Client: The target is a tetratricopeptide repeat protein from Acinetobacter, possibly just one domain of it: MNLKEAKEIFEQAIEANRNDNIDKAIELFSQIGKTSNEMKEIYAKAQLNLGNLLSDLKRFSEAEQAYKNVLRADRVESYASAQFNLG

The starting nanobody, numbered sequentially along the chain, is: QVKLQESGGGLVQPGGSLRLSCASSVPLSIFDEIGWYRQAPGKQRELVAGIIRGSGNNYADSVKGRFTISRDDAKNTVFLQMNSLTTEDTAVYYCNAKTFSDGIIRKYWGQGTQVTVSS

Modelled complex:
């Protein structure tokens, strides 16, 4: 998966959330992997969104795992957001 | 640090009215969406009414014409006026707000307020 393909999946996940298709949004965000350094930022955003959606569904163990993935992928801005959400 | 606090719930007879309030710890202009959901025992949580930035107000079909959502930006408060209540409106009502900044979805929930419509 290249960056262009990841951006397309990311936008589809955002749209799925807007249409209240939360399970689909989770599935789509989960498809974005950290396969290269250029993918780090979009991967961190995808994992942060995944954590937020899972937390909203009270799937806290899965949410925690997603937030931990953010901490490894983006050490500055995403770390601050993930630490806040882990609470 | 966003906190949403509902109030105004209670017991009311069929045909009666209630006004729910949701106080926000931050200005309402921060939110892209804010509104009300409800959950009856054994049912899924459902949208009741919402205010969407740039699009206006939306309502569930089951409440159109009976419920009105409004906001007071000076008081950081959103309201749900509920008229012509029936037993089918009995539920816990939750205030909810959403932001979509920088590609990040954030959702905030209040603790809920019980509305019981019973004779």
């Amino acid at each position: 998966m290249n960056l262009k393909e990841a951006k397309e999946i990311f936008e589809q996940a955002i749209e799925a959330n807007r249409n209240d298709n939360i399970d689909k949004a989770i599935e789509l965000f989960s498809q974005i992997g950290k396969t290269s350094n250029e993918m780090k930022e979009i991967y961190a955003k995808a994992q942060l969104n995944l954590g937020n959606l899972l937390s909203d569904l009270k799937r806290f163990s899965e949410a925690e795992q997603a937030y931990k993935n953010v901490l490894r992928a983006d050490r500055v801005e995403s770390y601050a957001s993930a630490q806040f959400n882990l609470g | 640090q966003v906190k949403l606090q509902e109030s105004g719930g209670g017991l009311v007879q069929p045909g009666g009215s209630l006004r729910l309030s949701c106080a926000s710890s931050v200005p309402l202009s921060i939110f892209d969406e804010i509104g009300w959901y409800r959950q009856a025992p054994g049912k899924q949580r459902e949208l009741v009414a919402g205010i969407i930035r740039g699009s206006g107000n939306n309502y569930a079909d089951s409440v159109k014409g009976r419920f009105t959502i409004s906001r007071d930006d000076a008081k950081n408060t959103v309201f749900l006026q509920m008229n012509s209540l029936t037993t089918e409106d009995t539920a816990v009502y939750y205030c909810n707000a959403k932001t979509f900044s920088d590609g990040i979805i954030r959702k905030y929930w209040g603790q809920g307020t019980q509305v019981t419509v019973s004779s």

Consultant: All structures and binding effects here are computed rather than measured, so they may be mistaken.

Client: What does Ile105Val do in the nanobody's CDR3?

Consultant: It is expected to enhance affinity, and becomes the parent sequence. Valine keeps isoleucine's packing against target Ile14 and Asn17 and its backbone hydrogen bond to Asn49, but loses other contacts, including Phe29 and Asn52. Binder Trp109 releases target Asp56, while binder Tyr37 and Lys98 engage target Asp20, which may outweigh the losses.

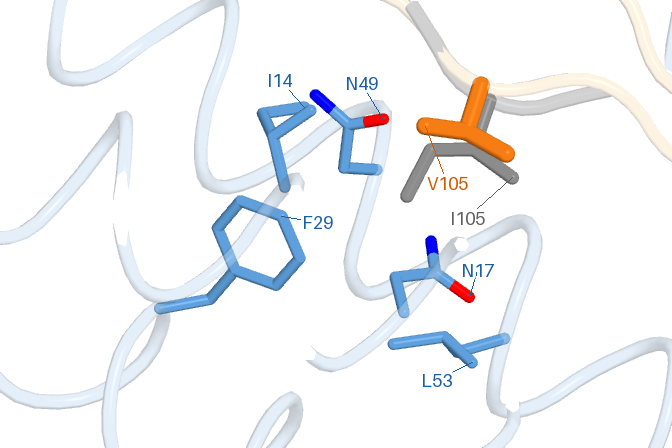
Ile105Val near target Ile14, Asn17, Phe29 and Asn49, with the old side chain gray, the new one orange and target residues blue. In every panel, a dashed line is a polar contact in that particular model; the text goes by what most predictions agree on, which may be fewer bonds.

Client: How about Arg106Asn, next door?

Consultant: That is predicted to bind more weakly, so we keep arginine. Either side chain only grazes target Asn52, and binder Asp102 even gains a salt bridge to target Lys45. The contacts don't explain the decline.

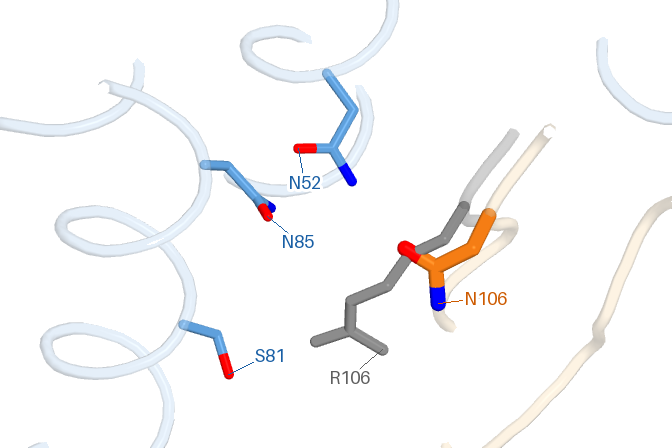
Arg106Asn with target Asn52, Ser81 and Asn85.

Client: And Leu28Val + Ser101Arg + Val105Leu?

Consultant: This is far superior by the score, and all three substitutions enter the parent sequence. Binder positions 28, in CDR1, and 101, in CDR3, make no lasting target contact before or after. Leu105 trades target Ile14 for Arg18, while binder Phe100 takes over Ile14 and Lys98 settles against Arg18. Framework Arg45 replaces Tyr37 and Lys98 at target Asp20. The nonpolar surface may be better covered, but this round cannot credit any single substitution.

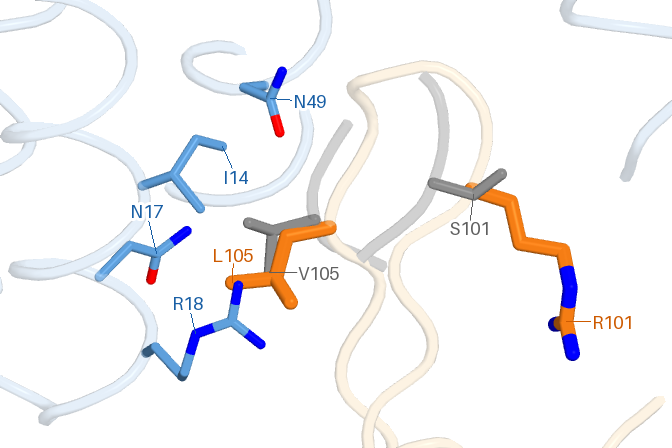
Val105Leu and Ser101Arg with target Ile14, Asn17, Arg18 and Asn49.

Client: What happens with Ser55Arg in CDR2?

Consultant: Predicted affinity is essentially unchanged, and serine stays. Neither residue has a stable contact with the target. Binder Asp102 comes near the similarly charged target Glu77, without evident net cost.

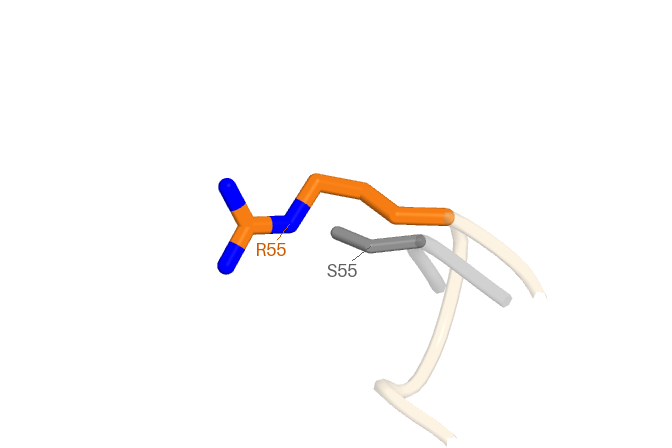
Ser55Arg, with no target residue close enough to draw.

Client: What about Gly103Pro in CDR3?

Consultant: It is expected to reduce affinity greatly, with no reliable placement on the target. Glycine's backbone hydrogen-bonds to target Asn49. Proline lacks an amide hydrogen and restricts the backbone, either of which could disrupt that arrangement.

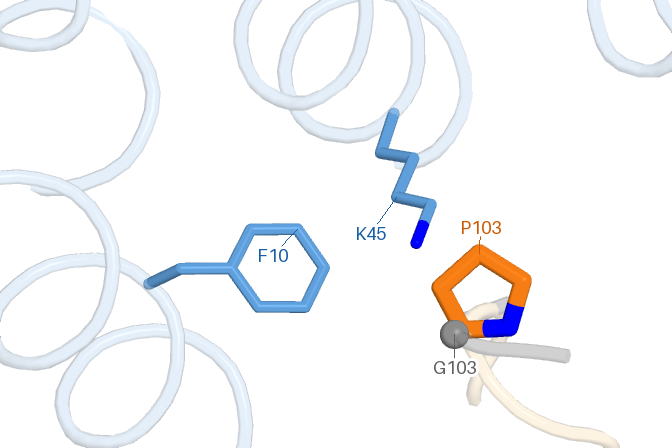
Gly103Pro with target Phe10 and Lys45.

Client: How does Phe100Ile + Ile104Tyr + Arg106Ile fare?

Consultant: It is far inferior by the score, and its docking is too uncertain to describe new contacts. In the parent sequence, Phe100 rests on target Ile14, and Ile104 on target Lys45 and Leu48. Reshaping both may spoil the fit, though we can't separate the three substitutions.

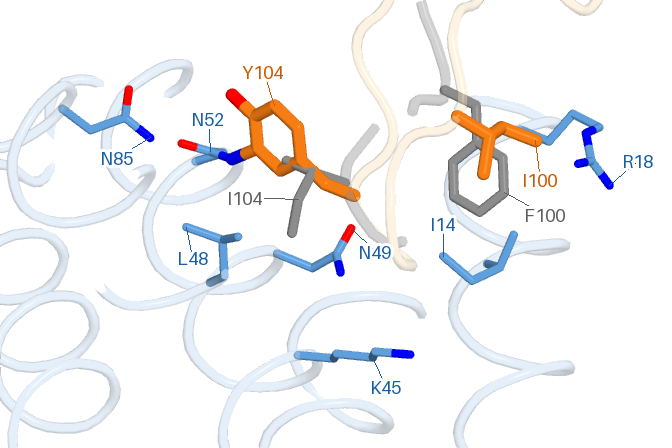
Ile104Tyr and Phe100Ile near target Ile14, Arg18, Lys45 and Leu48.

Client: And Arg106Asn on the current parent sequence?

Consultant: Again the prediction is weaker binding. Asparagine now hydrogen-bonds to target Asn52, which arginine merely brushes, so an extra bond doesn't guarantee an improvement. Arginine's advantage remains unexplained.

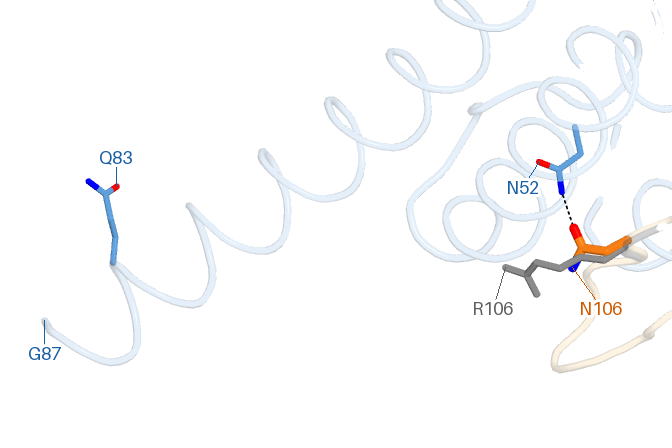
Arg106Asn with target Asn52, Gln83 and Gly87.

Client: What does Arg101Trp do?

Consultant: It is predicted to bind much more weakly. Neither side chain holds on to the target, yet the nanobody shifts position. The bulky ring may alter the shape of CDR3, though direct contacts offer no explanation.

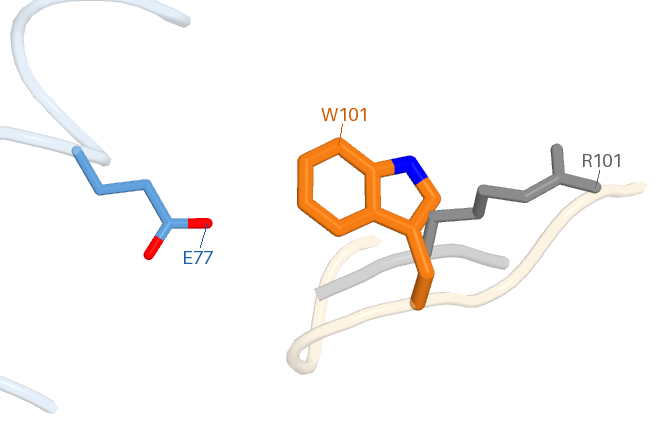
Arg101Trp with target Glu77.

Client: What of Phe100Tyr + Ile104Met + Leu105Arg?

Consultant: A large drop in affinity is expected, and no dependable binding arrangement emerges. Three packing residues change together. Arginine replaces a leucine lying against target Asn17 and Arg18, so charge repulsion is plausible, but the other substitutions could matter too.

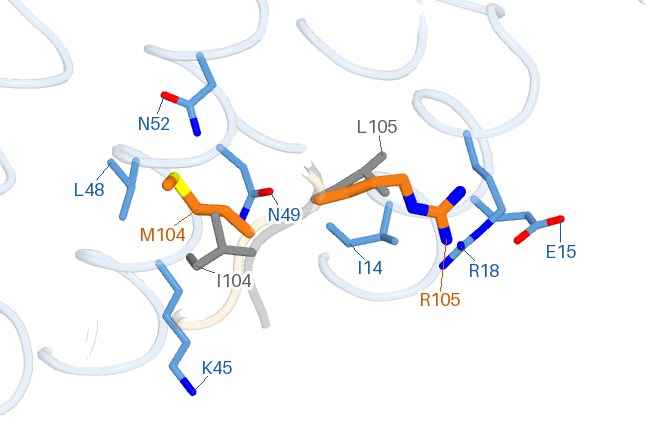
Leu105Arg and Ile104Met, overlaid on the parent sequence's pose, near target Ile14, Arg18, Lys45 and Leu48.

Client: And Arg101Thr + Asp102Asn + Ile104Asn?

Consultant: That combination is inferior by the score. Binder position 101 still makes no persistent contact, and 102 loses its backbone hydrogen bond to target Lys45. Asn104 keeps target Leu48 and hydrogen-bonds to Asn52, but no longer packs against Lys45. A looser hold on that lysine may be the shared cost.

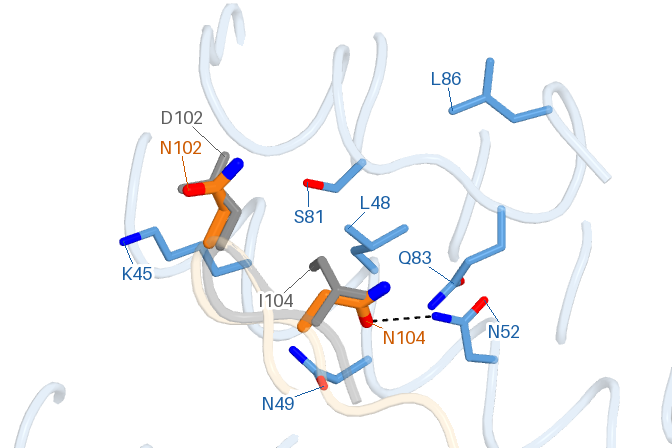
Ile104Asn and Asp102Asn near target Lys45, Leu48 and Asn52.

Client: What about Glu33Lys in CDR1?

Consultant: Much weaker binding is predicted. Glutamate lies against target Arg18 and forms a salt bridge with it. Lysine pairs with target Asp20 instead, and the nanobody moves. Binder Asp32 picks up Arg18 and Tyr37 replaces Arg45 at Asp20, but binder Lys98 and Leu105 lose their packing on Arg18. This suggests position 33 needs a negative charge facing that arginine.

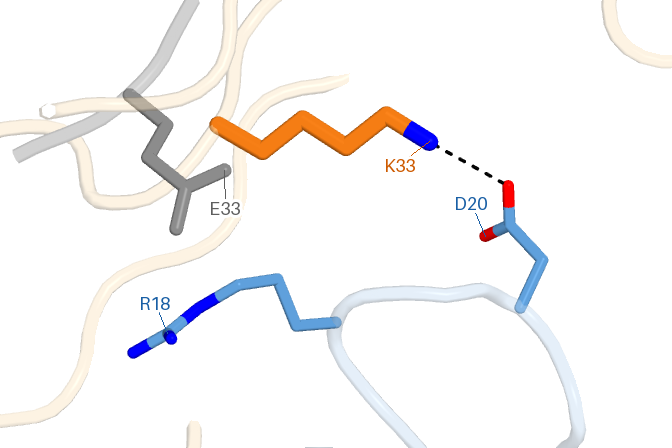
Glu33Lys with target Arg18 and Asp20.

Client: How does Ile104Thr compare?

Consultant: It is expected to reduce affinity. Threonine still reaches target Leu48 but loses Lys45, as asparagine does. Isoleucine's larger nonpolar side chain probably spans both the leucine and the lysine's hydrocarbon stem.

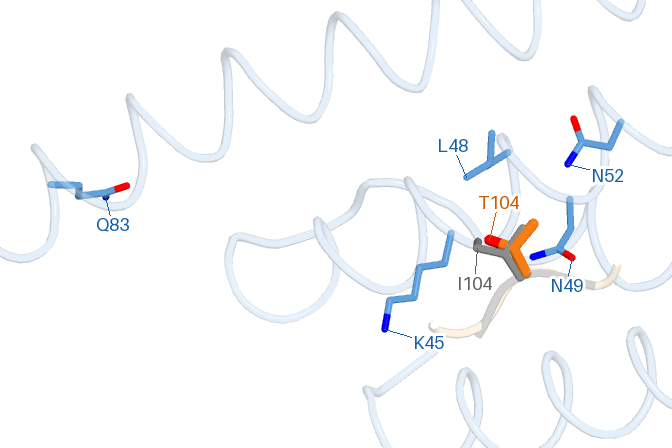
Ile104Thr near target Lys45, Leu48, Asn49 and Asn52.

Client: And Val28Ile + Ser55Arg + Asn58Lys?

Consultant: The score is about level, so the parent sequence stands. Binder positions 28 and 55 remain out of steady contact, and Lys58 in CDR2 only just reaches target Asn19. They seem too peripheral to matter much here.

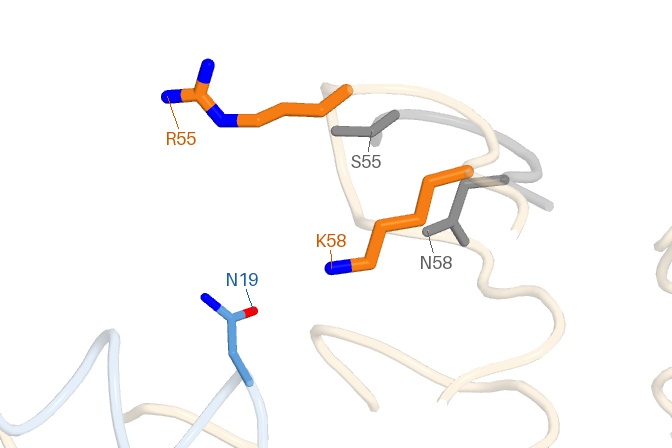
Asn58Lys and Ser55Arg with target Asn19.

Client: What does Glu33Asp do?

Consultant: It is predicted to bind more tightly, and joins the parent sequence. Aspartate keeps the salt bridge to target Arg18, though not glutamate's packing. Binder Tyr37 now hydrogen-bonds to and rests against target Asp20, in place of binder Arg45. The shorter acid may let the framework sit better while preserving the charge pair.

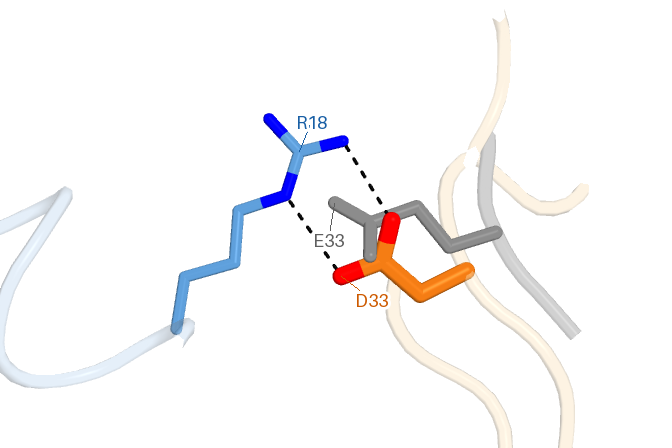
Glu33Asp with target Arg18.

Client: How about Phe100Asn?

Consultant: By the score it is far inferior. Phenylalanine covers target Ile14, which the small, polar asparagine hardly reaches. This lone substitution points to that hydrophobic contact as a major support.

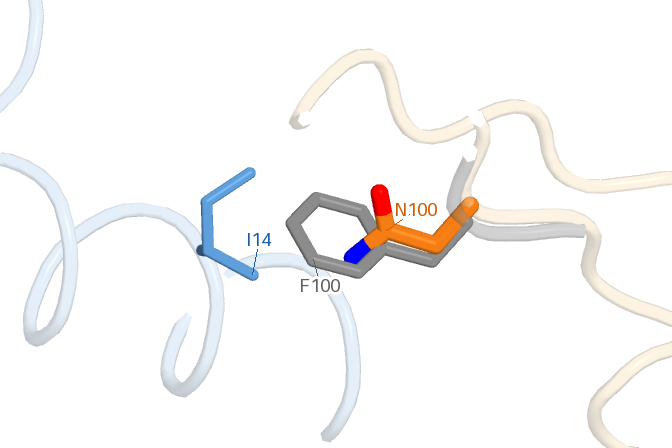
Phe100Asn with target Ile14.

Client: And Gly103Ala?

Consultant: Expected affinity falls. Alanine retains the backbone hydrogen bond to target Asn49 and adds packing against Phe10, so lost contacts aren't the explanation. Since proline also fares poorly, the loop may need glycine's conformational freedom.

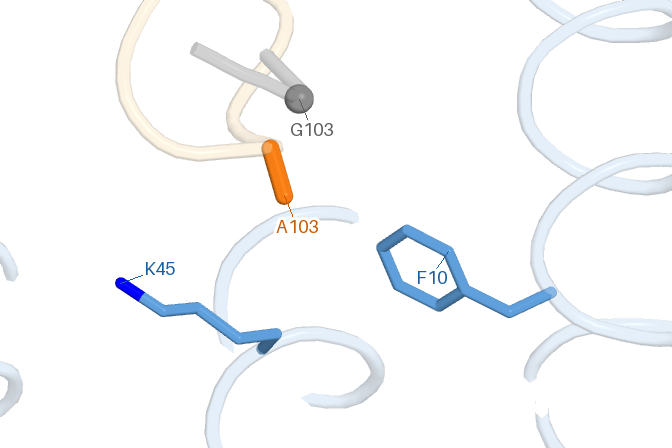
Gly103Ala with target Phe10 and Lys45.

Client: What happens with Leu105Val?

Consultant: It is predicted to bind more weakly, so leucine stays. Valine packs against target Ile14 instead of Arg18 and adds a backbone hydrogen bond to Asn52, while binder Phe100 moves from Ile14 to Arg18. Leucine probably suits this site because it leaves Ile14 to the aromatic ring, which supports its contribution to the earlier triple substitution.

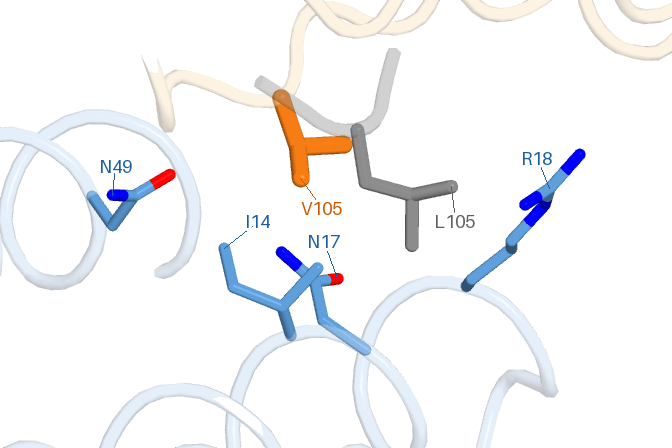
Leu105Val with target Ile14, Asn17, Arg18 and Asn49.

Client: Which design comes out best overall?

Consultant: The one carrying Leu28Val + Glu33Asp + Ser101Arg + Ile105Leu. It is far superior to the start by the score, and its interface is confidently predicted: QVKLQESGGGLVQPGGSLRLSCASSVPVSIFDDIGWYRQAPGKQRELVAGIIRGSGNNYADSVKGRFTISRDDAKNTVFLQMNSLTTEDTAVYYCNAKTFRDGILRKYWGQGTQVTVSS

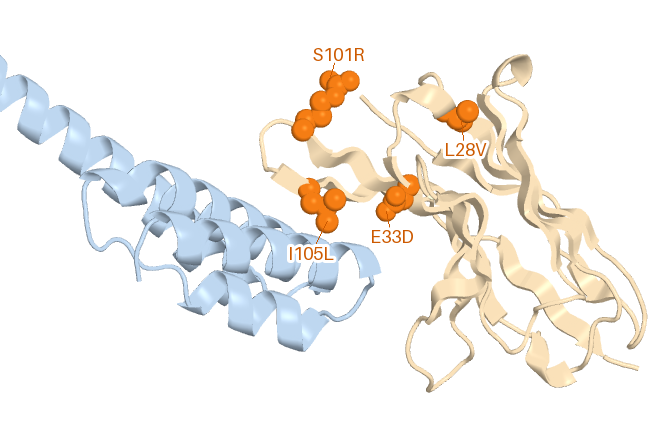
The final complex, with the target pale blue, the binder pale orange and side chains that differ from the start as orange spheres.

Client: So what does this target want from a binder?

Consultant: The predictions favor a CDR3 with nonpolar side chains against the target's helices: aromatic Phe100 on Ile14, Ile104 across Lys45 and Leu48, and Leu105 against Asn17 and Arg18. Backbone hydrogen bonds run from binder Asp102 to target Lys45, and from binder Gly103 and Leu105 to target Asn49.

Around that core, they favor a short acid at binder position 33 facing target Arg18. Binder Tyr37, Lys107 and Trp109 supply hydrogen bonds to target Asp20, Asn17 and Asp56, respectively, though no round substitutes them.

They argue against a positive charge at binder position 33, small polar residues at 100 or 104, and replacing Gly103. Tryptophan at 101 and asparagine at 106 are also disfavored, even though the arginines there have little direct contact with the target.